# Fitting a nanobody to a DUF4913 domain-containing protein

A glutamate on a proline-rich loop marks one edge of the site, where the starting nanobody's CDR2 loop surrounds it with hydrogen bonds. It belongs to the target, a DUF4913 domain-containing protein from Actinomycetes.

Target sequence: MTNQLAHFEPFPEPPALILEYIAARSAEDSVVDGPAPWDLGALSPELIQPMPAWLDSVCRWLNRTYAWQPQDVIPPCWTKHEGLGYEIAALAFARTDAFADAGSVVIWHEQYDRFVARMNRVLGKAGDECRVGRHEDRPARFQLAAWPAQAPGGDEEPLLTERVEETAG

Starting nanobody: EVQLVESGGGLVQAGGSLRLSCAASGFIFNTLLMGWYRQAPGKQRVVVASITNQGSTSYPDSVKGRFTISRDNAKNTVYLQMNSLKPEDTAVYYCAKLSLYGGSGVSHWGQGTQVTVSS

Predicted complex (target, then binder):
């Protein structure tokens, strides 16, 4: 073993199509905006198509590199948790720039650590099943609030509360 | 201070070849994304090639198969090999460091080098 550090794996690079998109948005005179590539819901079908494979490779790289405890593991069903998808995309794009200088690297690691905490709040106990390949939804708190359906006649009473406890459920 | 200096431009006949070089200094070692852009007179500046630190490349259709970007990390230099040149390729060519953060995708530009392709 000639170099004790030679085993570190490089961060997965973005797909060629995404690099082309970013480079085209960078043209000096361009007044034509496209959505930021991390804004997954705004991307065209062409642009979103290569993203799942790349971001899945990012998740696996993050797990191999940083997941020290079981709850640090990003589940393989991350695409089915919309908040995770947006956060993973943001981390991946930010990582490519963050390692340009040491200050940004430290901040990126703080952001990654905060992401792990948020991931565990989103997943809750469903995270245990998700991590073993059994995807399990956990609805957001606001999805448990009783928002009335908007009927054509408008007869349903609106429910607007500052907080909905499980007293009803 | 980051500096990008292009060289290798000039006059070439249609069908000919040129190789552009971009020397980087000021601590842009192992930058993830580098690119070449061009600007023809009266036109906007557009990308013609990009390359990652690990050597993955991307090209728009207008130059794919004719242009090749490469990098030499030991020399902090990025190259653009341009083959089968056409008069439409006449432009000032710029080396750029790309950034995925912020509003602009380019964080630093070179000064540019003129390429003129005669018929």
């Amino acid at each position: 073993m000639t170099n004790q550090l030679a085993h570190f794996e490089p961060f997965p690079e973005p797909p060629a199509l995404i690099l082309e998109y970013i480079a085209a948005r960078s043209a000096e005179d361009s007044v034509v905006d496209g959505p930021a590539p991390w804004d997954l819901g705004a991307l065209s079908p062409e642009l979103i198509q290569p993203m799942p494979a790349w971001l899945d490779s990012v998740c696996r790289w993050l797990n191999r590199t940083y997941a020290w405890q079981p709850q640090d593991v990003i589940p393989p069903c991350w695409t089915k948790h919309e908040g995770l998808g947006y956060e993973i995309a943001a981390l991946a794009f930010a990582r490519t720039d963050a390692f340009a200088d040491a200050g940004s690297v430290v901040i990126w690691h703080e952001q990654y650590d905060r992401f792990v905490a948020r991931m565990n709040r989103v997943l809750g106990k469903a995270g245990d099943e998700c991590r073993v390949g059994r995807h399990e939804d956990r609805p957001a708190r606001f999805q448990l609030a009783a928002w009335p359906a908007q009927a054509p006649g408008g007869d349903e009473e609106p429910l607007l509360t500052e907080r909905v406890e499980e007293t009803a459920g | 201070e980051v500096q990008l200096v292009e060289s290798g431009g000039g006059l070439v006949q249609a069908g000919g070849s040129l190789r552009l070089s971009c020397a980087a200094s000021g601590f842009i070692f192992n930058t993830l994304l580098m690119g070449w852009y061009r600007q023809a007179p009266g036109k906007q500046r557009v990308v013609v090639a990009s390359i990652t630190n690990q050597g993955s490349t991307s090209y728009p259709d207008s130059v794919k198969g004719r242009f090749t970007i490469s990098r030499d990390n030991a020399k902090n230099t990025v190259y653009l090999q341009m083959n089968s040149l056409k008069p439409e390729d006449t432009a000032v060519y710029y080396c750029a460091k790309l950034s995925l953060y912020g509003g602009s995708g380019v964080s630093h530009w070179g000064q540019g080098t003129q390429v003129t392709v005669s018929s």

The structures here are computed, and every verdict on binding is a prediction drawn from a modeled interface, with nothing measured. Residues are numbered sequentially along each chain rather than by an antibody scheme. Each step makes substitutions in the current lead, the best binder design so far.

## Step 1: S58Y/Y59F

In the binder's CDR2, Ser58 rests against target Glu20, which Tyr59 only grazes. Should we expect S58Y/Y59F to boost binding?

Result: No, expect no change. Tyr58 adds a hydrogen bond to Glu20 and CDR3 gains backbone bonds to target Ser26, but Phe59 makes no lasting contact and binder Gln54 leaves target Pro10. Gains and losses may cancel. The starting design remains the lead.

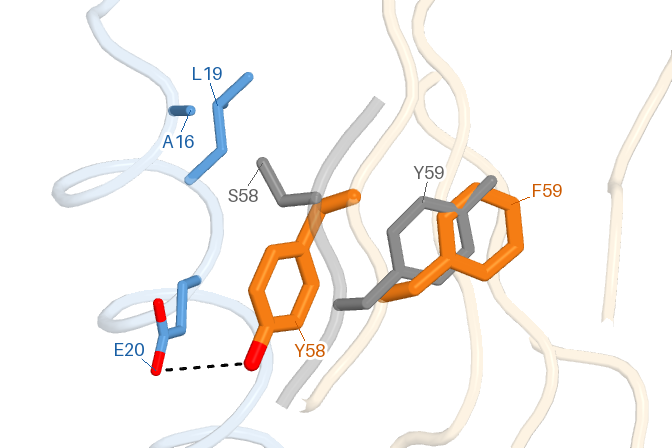
S58Y/Y59F beside target Ala16, Leu19 and Glu20, with old side chains in gray, new ones in orange and target residues in blue. These views use one predicted model apiece and draw its polar contacts as dashes; the text follows the consensus of the predictions, so the two can differ.

## Step 2: L32Y/L100Q

Binder Leu32, in CDR1, touches target Thr96. Leu100, in CDR3, lies against target Ile22, Phe93 and Thr96, with its backbone bonded to Asp97. Is the L32Y/L100Q variant predicted to be a stronger binder?

Result: No, it is predicted to be weaker, and is dropped. It cannot be placed reliably on the target, so its contacts are unknown. A polar glutamine may suit the hydrophobic patch poorly, or the tyrosine may be too bulky.

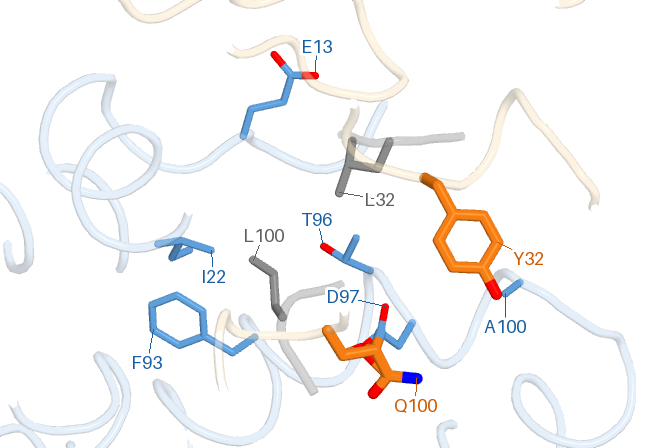
L32Y/L100Q with target Glu13, Ile22, Phe93, Thr96, Asp97 and Ala100.

## Step 3: N30S/L32N

In CDR1, binder Asn30 has no stable partner, while Leu32 leans on target Thr96. Is N30S/L32N modeled as a stronger or weaker binder than the current lead?

Result: Neither, it is modeled about on par, so the lead stands. Ser30 stays free and Asn32 just brushes target Ala100, suggesting that the leucine's contact is dispensable.

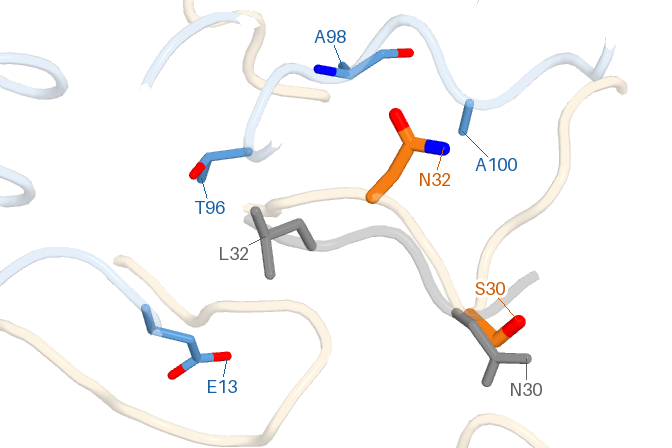
N30S/L32N with target Glu13, Thr96, Ala98 and Ala100.

## Step 4: Q54H/G105I

Binder Gln54, in CDR2, sits against target Pro10 and Glu13. Its side chain hydrogen-bonds to the backbone of target Phe11, and its own backbone to Glu13. Gly105, in CDR3, skims target Ser26. Should we expect Q54H/G105I to boost binding?

Result: No, expect a decline. No dependable pose emerges, and the lead is kept. Histidine may fail to reproduce glutamine's bonding geometry, or isoleucine may restrict a loop that needs glycine's flexibility.

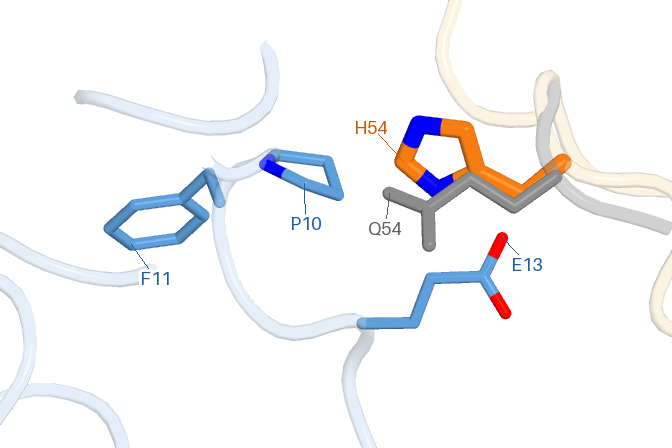
Q54H with target Pro10, Phe11 and Glu13.

## Step 5: S56T/L98I

Binder Ser56, in CDR2, hydrogen-bonds to target Glu13, and Leu98, in CDR3, meets target Ala23. Is the S56T/L98I variant predicted to be a stronger binder?

Result: Yes, it is predicted to be stronger, and becomes the current lead. Thr56 and Ile98 keep the same partners, so the contacts do not explain the gain. Both branch close to the backbone, which might steady their loops.

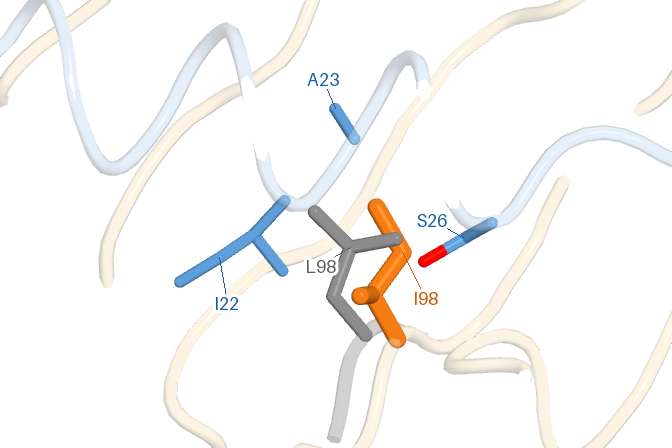
L98I with target Ile22, Ala23 and Ser26.

## Step 6: T31V/T56S

Binder Thr31, in CDR1, makes no persistent contact, while Thr56 bonds to target Glu13. Is T31V/T56S modeled as a stronger or weaker binder than the current lead?

Result: Weaker in the model, so both threonines stay. Ser56 retains the bond, and binder Val31 and Ile28 both reach target Ala100, which leaves the decline unexplained. Added contact evidently need not improve a design.

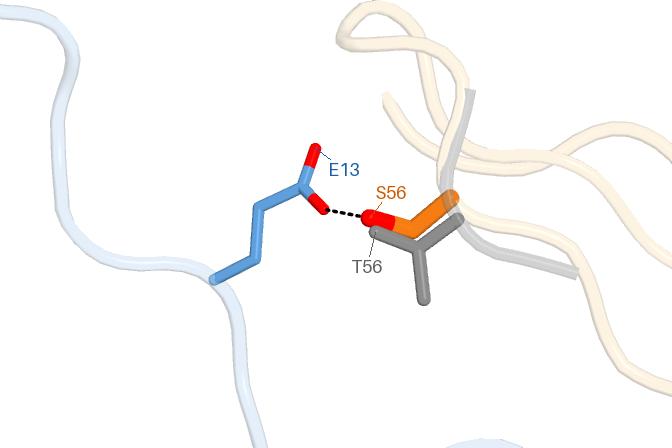
T56S with target Glu13.

## Step 7: S58F/G103D

Binder Ser58 now only grazes target Glu20, and the backbone of Gly103, in CDR3, bonds to target Arg25. Should we expect S58F/G103D to boost binding?

Result: No, expect no change. Phe58 finds no regular partner, and Asp103 hardly meets Arg25 despite their opposite charges. New packing elsewhere, including binder Tyr101 on target Trp38, may offset the lost bond. Neither substitution is kept.

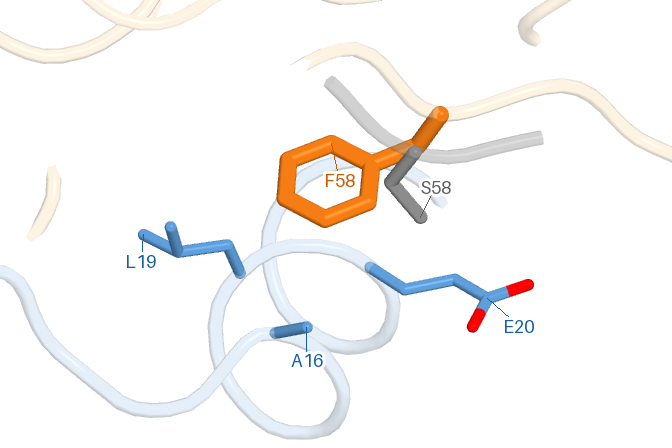
S58F with target Ala16, Leu19 and Glu20.

## Step 8: S99T/L100F

In CDR3, binder Ser99 and the backbone of Leu100 hydrogen-bond to target Asp97. The leucine also presses on target Ile22, Phe93 and Asp97. Is the S99T/L100F variant predicted to be a stronger binder?

Result: No, it is predicted to bind about as well, and the lead is unchanged. Phe100 keeps those contacts and extends to target Trp38 and Thr96, while Thr99 loses its bond. The patch seems to have room for a ring, though any benefit could be masked by the other substitution.

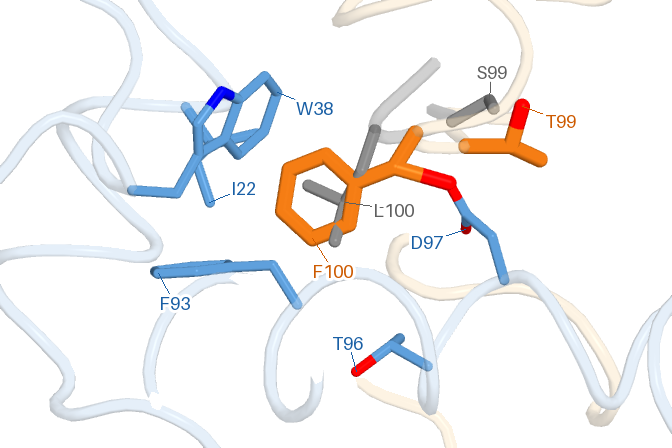
S99T/L100F with target Ile22, Trp38, Phe93, Thr96 and Asp97.

## Step 9: L33G/Q54R

Binder Leu33, in CDR1, covers target Leu19, while Gln54 holds the target loop at Pro10, Phe11 and Glu13. Is L33G/Q54R modeled as a stronger or weaker binder than the current lead?

Result: Much weaker in the model, with no trustworthy pose, and it is discarded. Glycine removes a hydrophobic side chain, and arginine may be too long to replace glutamine, so CDR1 and CDR2 could both lose their footing.

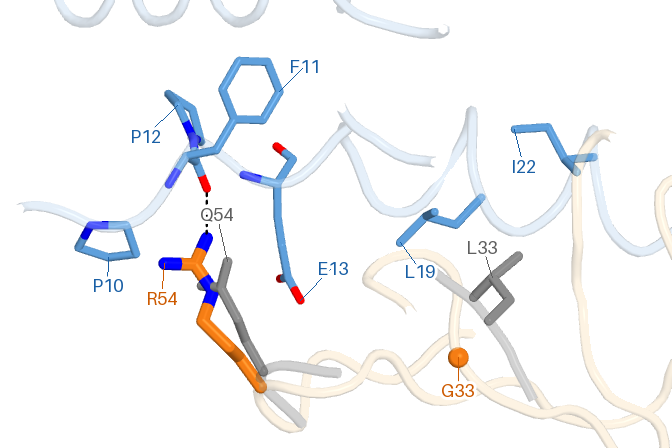
L33G/Q54R with target Pro10 through Glu13, Leu19 and Ile22.

## Step 10: Q54F/L100M

Binder Gln54 bonds to the backbone of target Phe11, and Leu100 nestles against target Ile22, Phe93 and Asp97. Should we expect Q54F/L100M to boost binding?

Result: No, expect a decline, so the lead holds. Met100 reproduces the leucine's contacts. Phe54 still lies against target Pro10 and Glu13 but cannot make the bond to Phe11. That loss is a plausible cause, although methionine's flexibility may also carry a cost.

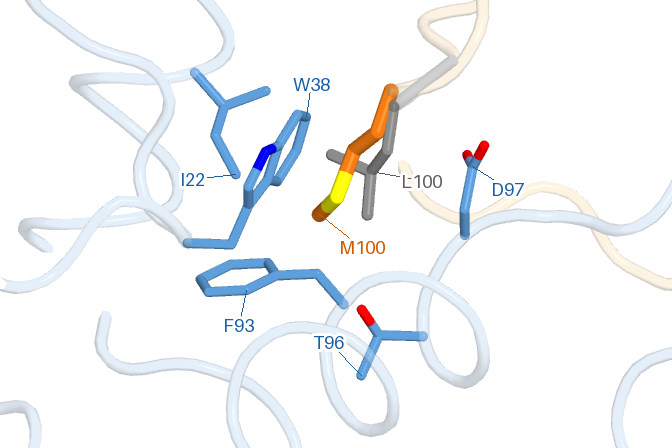
L100M with target Ile22, Trp38, Phe93, Thr96 and Asp97.

## Step 11: S99Q/Y101N

Binder Ser99 hydrogen-bonds to target Asp97. Nearby in CDR3, Tyr101 rests on the same aspartate and bonds to it through the backbone. Is the S99Q/Y101N variant predicted to be a stronger binder?

Result: No, its predicted binding is about the same, and it is not adopted. Gln99 loses the side-chain bond, Asn101 keeps the backbone one, and binder Thr52 gains contact with target Leu19. In this pose, the hold on Asp97 may depend mostly on the backbone.

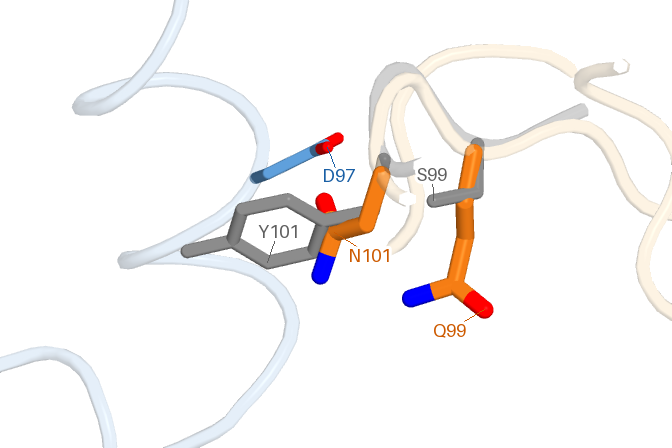
S99Q/Y101N with target Asp97.

## Step 12: L32A/L33Y

In the lead's CDR1, Leu32 touches target Leu19 and Thr96, and Leu33 also touches Leu19. Is L32A/L33Y modeled as a stronger or weaker binder than the current lead?

Result: Much stronger in the model, and it becomes the current lead. Tyr33 spans target Pro14, Leu19 and Thr96, while Ala32 only brushes target Ala100. The pose shifts, letting binder Ile28 pack against Ala100 and pair backbones with it, and binder Thr31 bond to the backbone of target Phe99.

Some contacts go, including binder Ile98 on target Ala23 and the backbone bond from binder Gln54 to target Glu13. A small residue beside a broad ring may let CDR1 settle closer, but neither substitution can be credited alone.

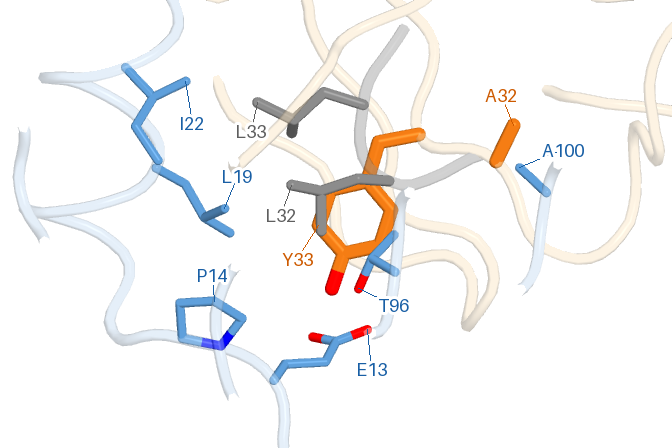
L32A/L33Y with target Glu13, Pro14, Leu19, Ile22, Thr96 and Ala100.

## Step 13: T31V/Y33L

Binder Thr31 now touches target Phe99 and bonds to the backbones of Phe99 and Ala100. Binder Tyr33 bridges target Pro14, Leu19 and Thr96. Should we expect T31V/Y33L to boost binding?

Result: No, expect a decline, and the lead stays. Val31 touches Phe99 and Ala100 but has no hydroxyl to bond with, and Leu33 reaches only Thr96. Either the missing bonds or the reduced coverage could be responsible.

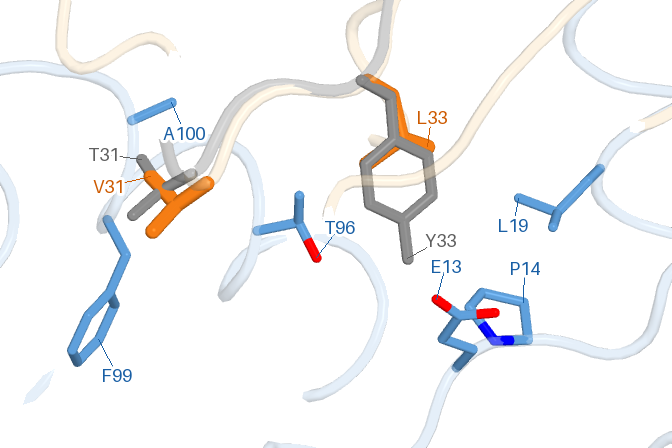
T31V/Y33L with target Glu13, Pro14, Leu19, Thr96, Phe99 and Ala100.

## Step 14: F27R/Y33K

In CDR1, binder Phe27 skims target Ala100, and Tyr33 lies across target Pro14, Leu19 and Thr96. Is the F27R/Y33K variant predicted to be a stronger binder?

Result: No, it is predicted to be far weaker, and is set aside. Its placement is too uncertain to assign contacts. Lysine's charge probably suits this largely nonpolar surface badly, and losing Phe27 may disturb the shape of CDR1.

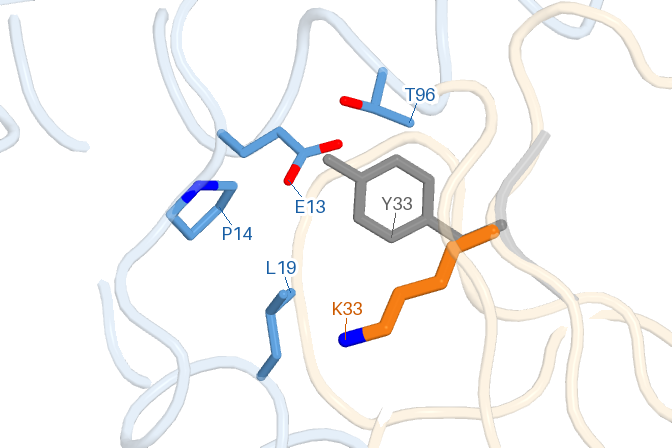
Y33K laid onto the earlier design's pose, with target Glu13, Pro14, Leu19 and Thr96.

## Step 15: N53H/Y101V

Binder Asn53, in CDR2, grazes target Glu13. In the shifted pose, binder Tyr101 fits against target Trp38, Ala90, Phe93 and Ala94, with its backbone still bonded to Asp97. Is N53H/Y101V modeled as a stronger or weaker binder than the current lead?

Result: Much weaker in the model, so the lead is retained. Val101 keeps most contacts and leans on Asp97 but falls short of Ala90. His53 remains marginal, while its neighbor Gln54 loses target Pro10 and binder Gln44 loses target Ser30. These modest changes explain the large drop only partly, and a disturbed CDR2 may contribute.

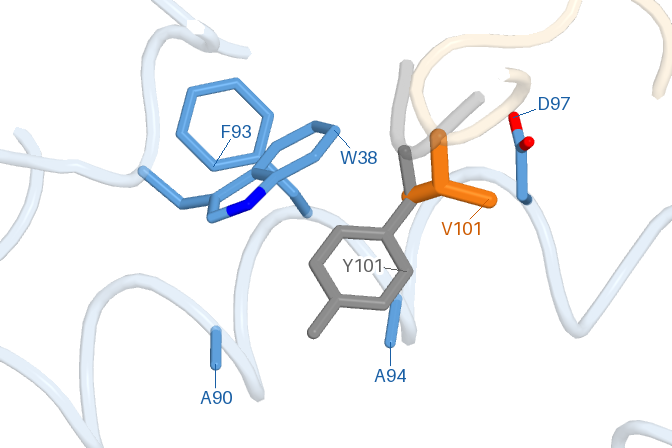
Y101V with target Trp38, Ala90, Phe93, Ala94 and Asp97.

## Step 16: Y101W/G102H

Binder Tyr101 occupies the patch around target Trp38 and Phe93, and the adjacent Gly102 lightly touches target Trp38 and Asp97. Should we expect Y101W/G102H to boost binding?

Result: No, expect a decline. Trp101 covers the same patch and His102 adds little, but hydrogen bonds vanish between binder Leu100 and target Asp97, and between binder Gln39 and target Asp29. The extra bulk may nudge CDR3 out of position. The lead is unchanged.

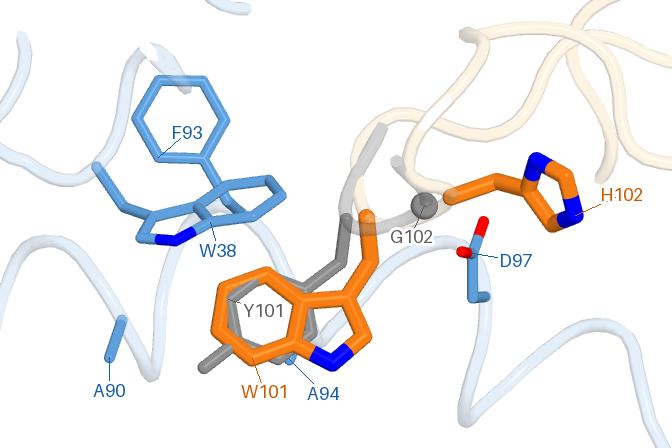
Y101W/G102H with target Trp38, Ala90, Phe93, Ala94 and Asp97.

## Step 17: Q54I/G102R

Binder Gln54 rests on target Pro10 and Glu13 and bonds to the Phe11 backbone. Binder Gly102 sits at the fringe of target Trp38 and Asp97. Is the Q54I/G102R variant predicted to be a stronger binder?

Result: No, it is predicted to be far weaker, and is dropped. Ile54 keeps only Glu13, Arg102 forms no salt bridge with Asp97, and framework contacts with target Asp29 and Ser30 disappear. Losing glutamine's amide is again a likely cost, though replacing the glycine may matter too.

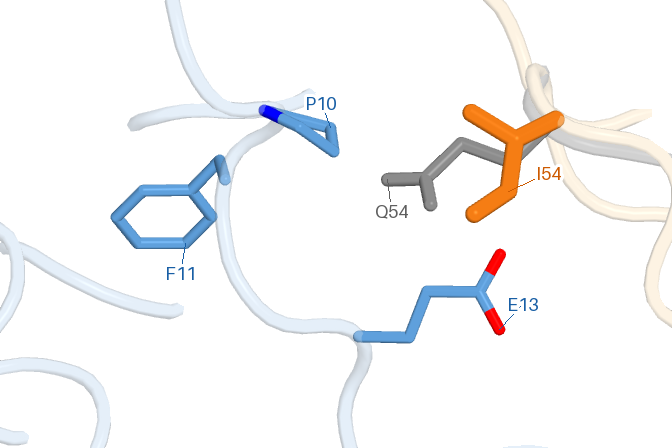
Q54I with target Pro10, Phe11 and Glu13.

## Step 18: I28T/Y101G

Binder Ile28, in CDR1, contacts target Ala100 and Ala102 and pairs backbones with the former. Binder Tyr101 covers target Trp38, Ala90, Phe93 and Ala94. Is I28T/Y101G modeled as a stronger or weaker binder than the current lead?

Result: Weaker in the model, so neither substitution is kept. Thr28 bonds to Ala100 but loses Ala102. Gly101 makes backbone bonds to target Phe93 and Asp97, yet the ring's packing is gone and binder Leu100 slips off Phe93. The new bonds apparently cannot repay the lost nonpolar contact.

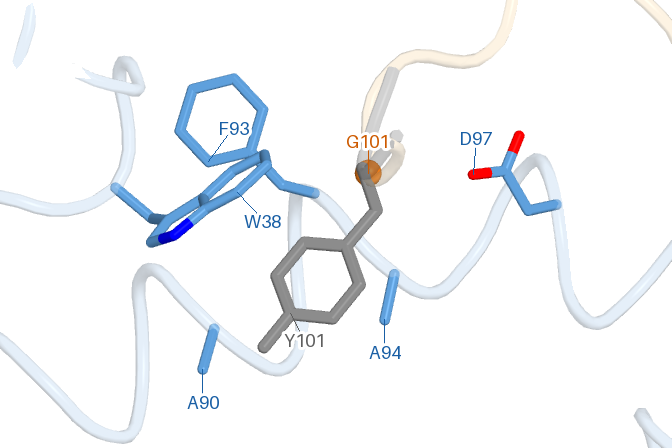
Y101G with target Trp38, Ala90, Phe93, Ala94 and Asp97.

## The final design

The best design is the lead from step 12, carrying L32A/L33Y/S56T/L98I. It is predicted to bind far better than the start, with moderate confidence in its modeled interface.

Final sequence: EVQLVESGGGLVQAGGSLRLSCAASGFIFNTAYMGWYRQAPGKQRVVVASITNQGTTSYPDSVKGRFTISRDNAKNTVYLQMNSLKPEDTAVYYCAKISLYGGSGVSHWGQGTQVTVSS

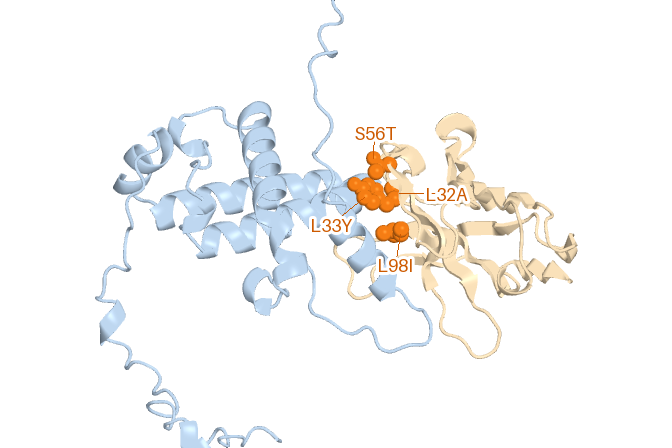
The whole final complex, with the target in pale blue, the binder in pale orange and the side chains that differ from the start as orange spheres.

## What this target wants from a binder

Because substitutions come in pairs, preferences at single positions are inferences. In CDR1, the predictions favor a small residue at 32 beside a tyrosine at 33 that spans target Pro14, Leu19 and Thr96. A nonpolar Ile28 and the hydroxyl of Thr31 then engage the target around Phe99 and Ala100.

In CDR2, they favor hydroxyls at 52 and 56 for target Glu13, and glutamine at 54 for the backbone of target Phe11. Every variant replacing that glutamine has weaker predicted binding, whereas position 58 accepts aromatic rings without benefit.

In CDR3, they favor isoleucine at 98 (gained together with Thr56), leucine or phenylalanine at 100 against target Ile22 and Phe93, and, in the final pose, tyrosine at 101 against target Trp38, followed by glycine. The backbone at 100 and 101 should stay bonded to target Asp97. The binder's framework also takes part, untested by substitution: Tyr37 and Val47 meet target Ala23, and Arg45 forms a salt bridge with target Glu28.

The predictions argue against glycine or lysine at 33, glutamine at 100 and bulk at 102. Although the site is acidic, every variant adding arginine or lysine fares far worse, so the models favor close nonpolar fit and well-placed hydrogen bonds over simply adding opposite charge.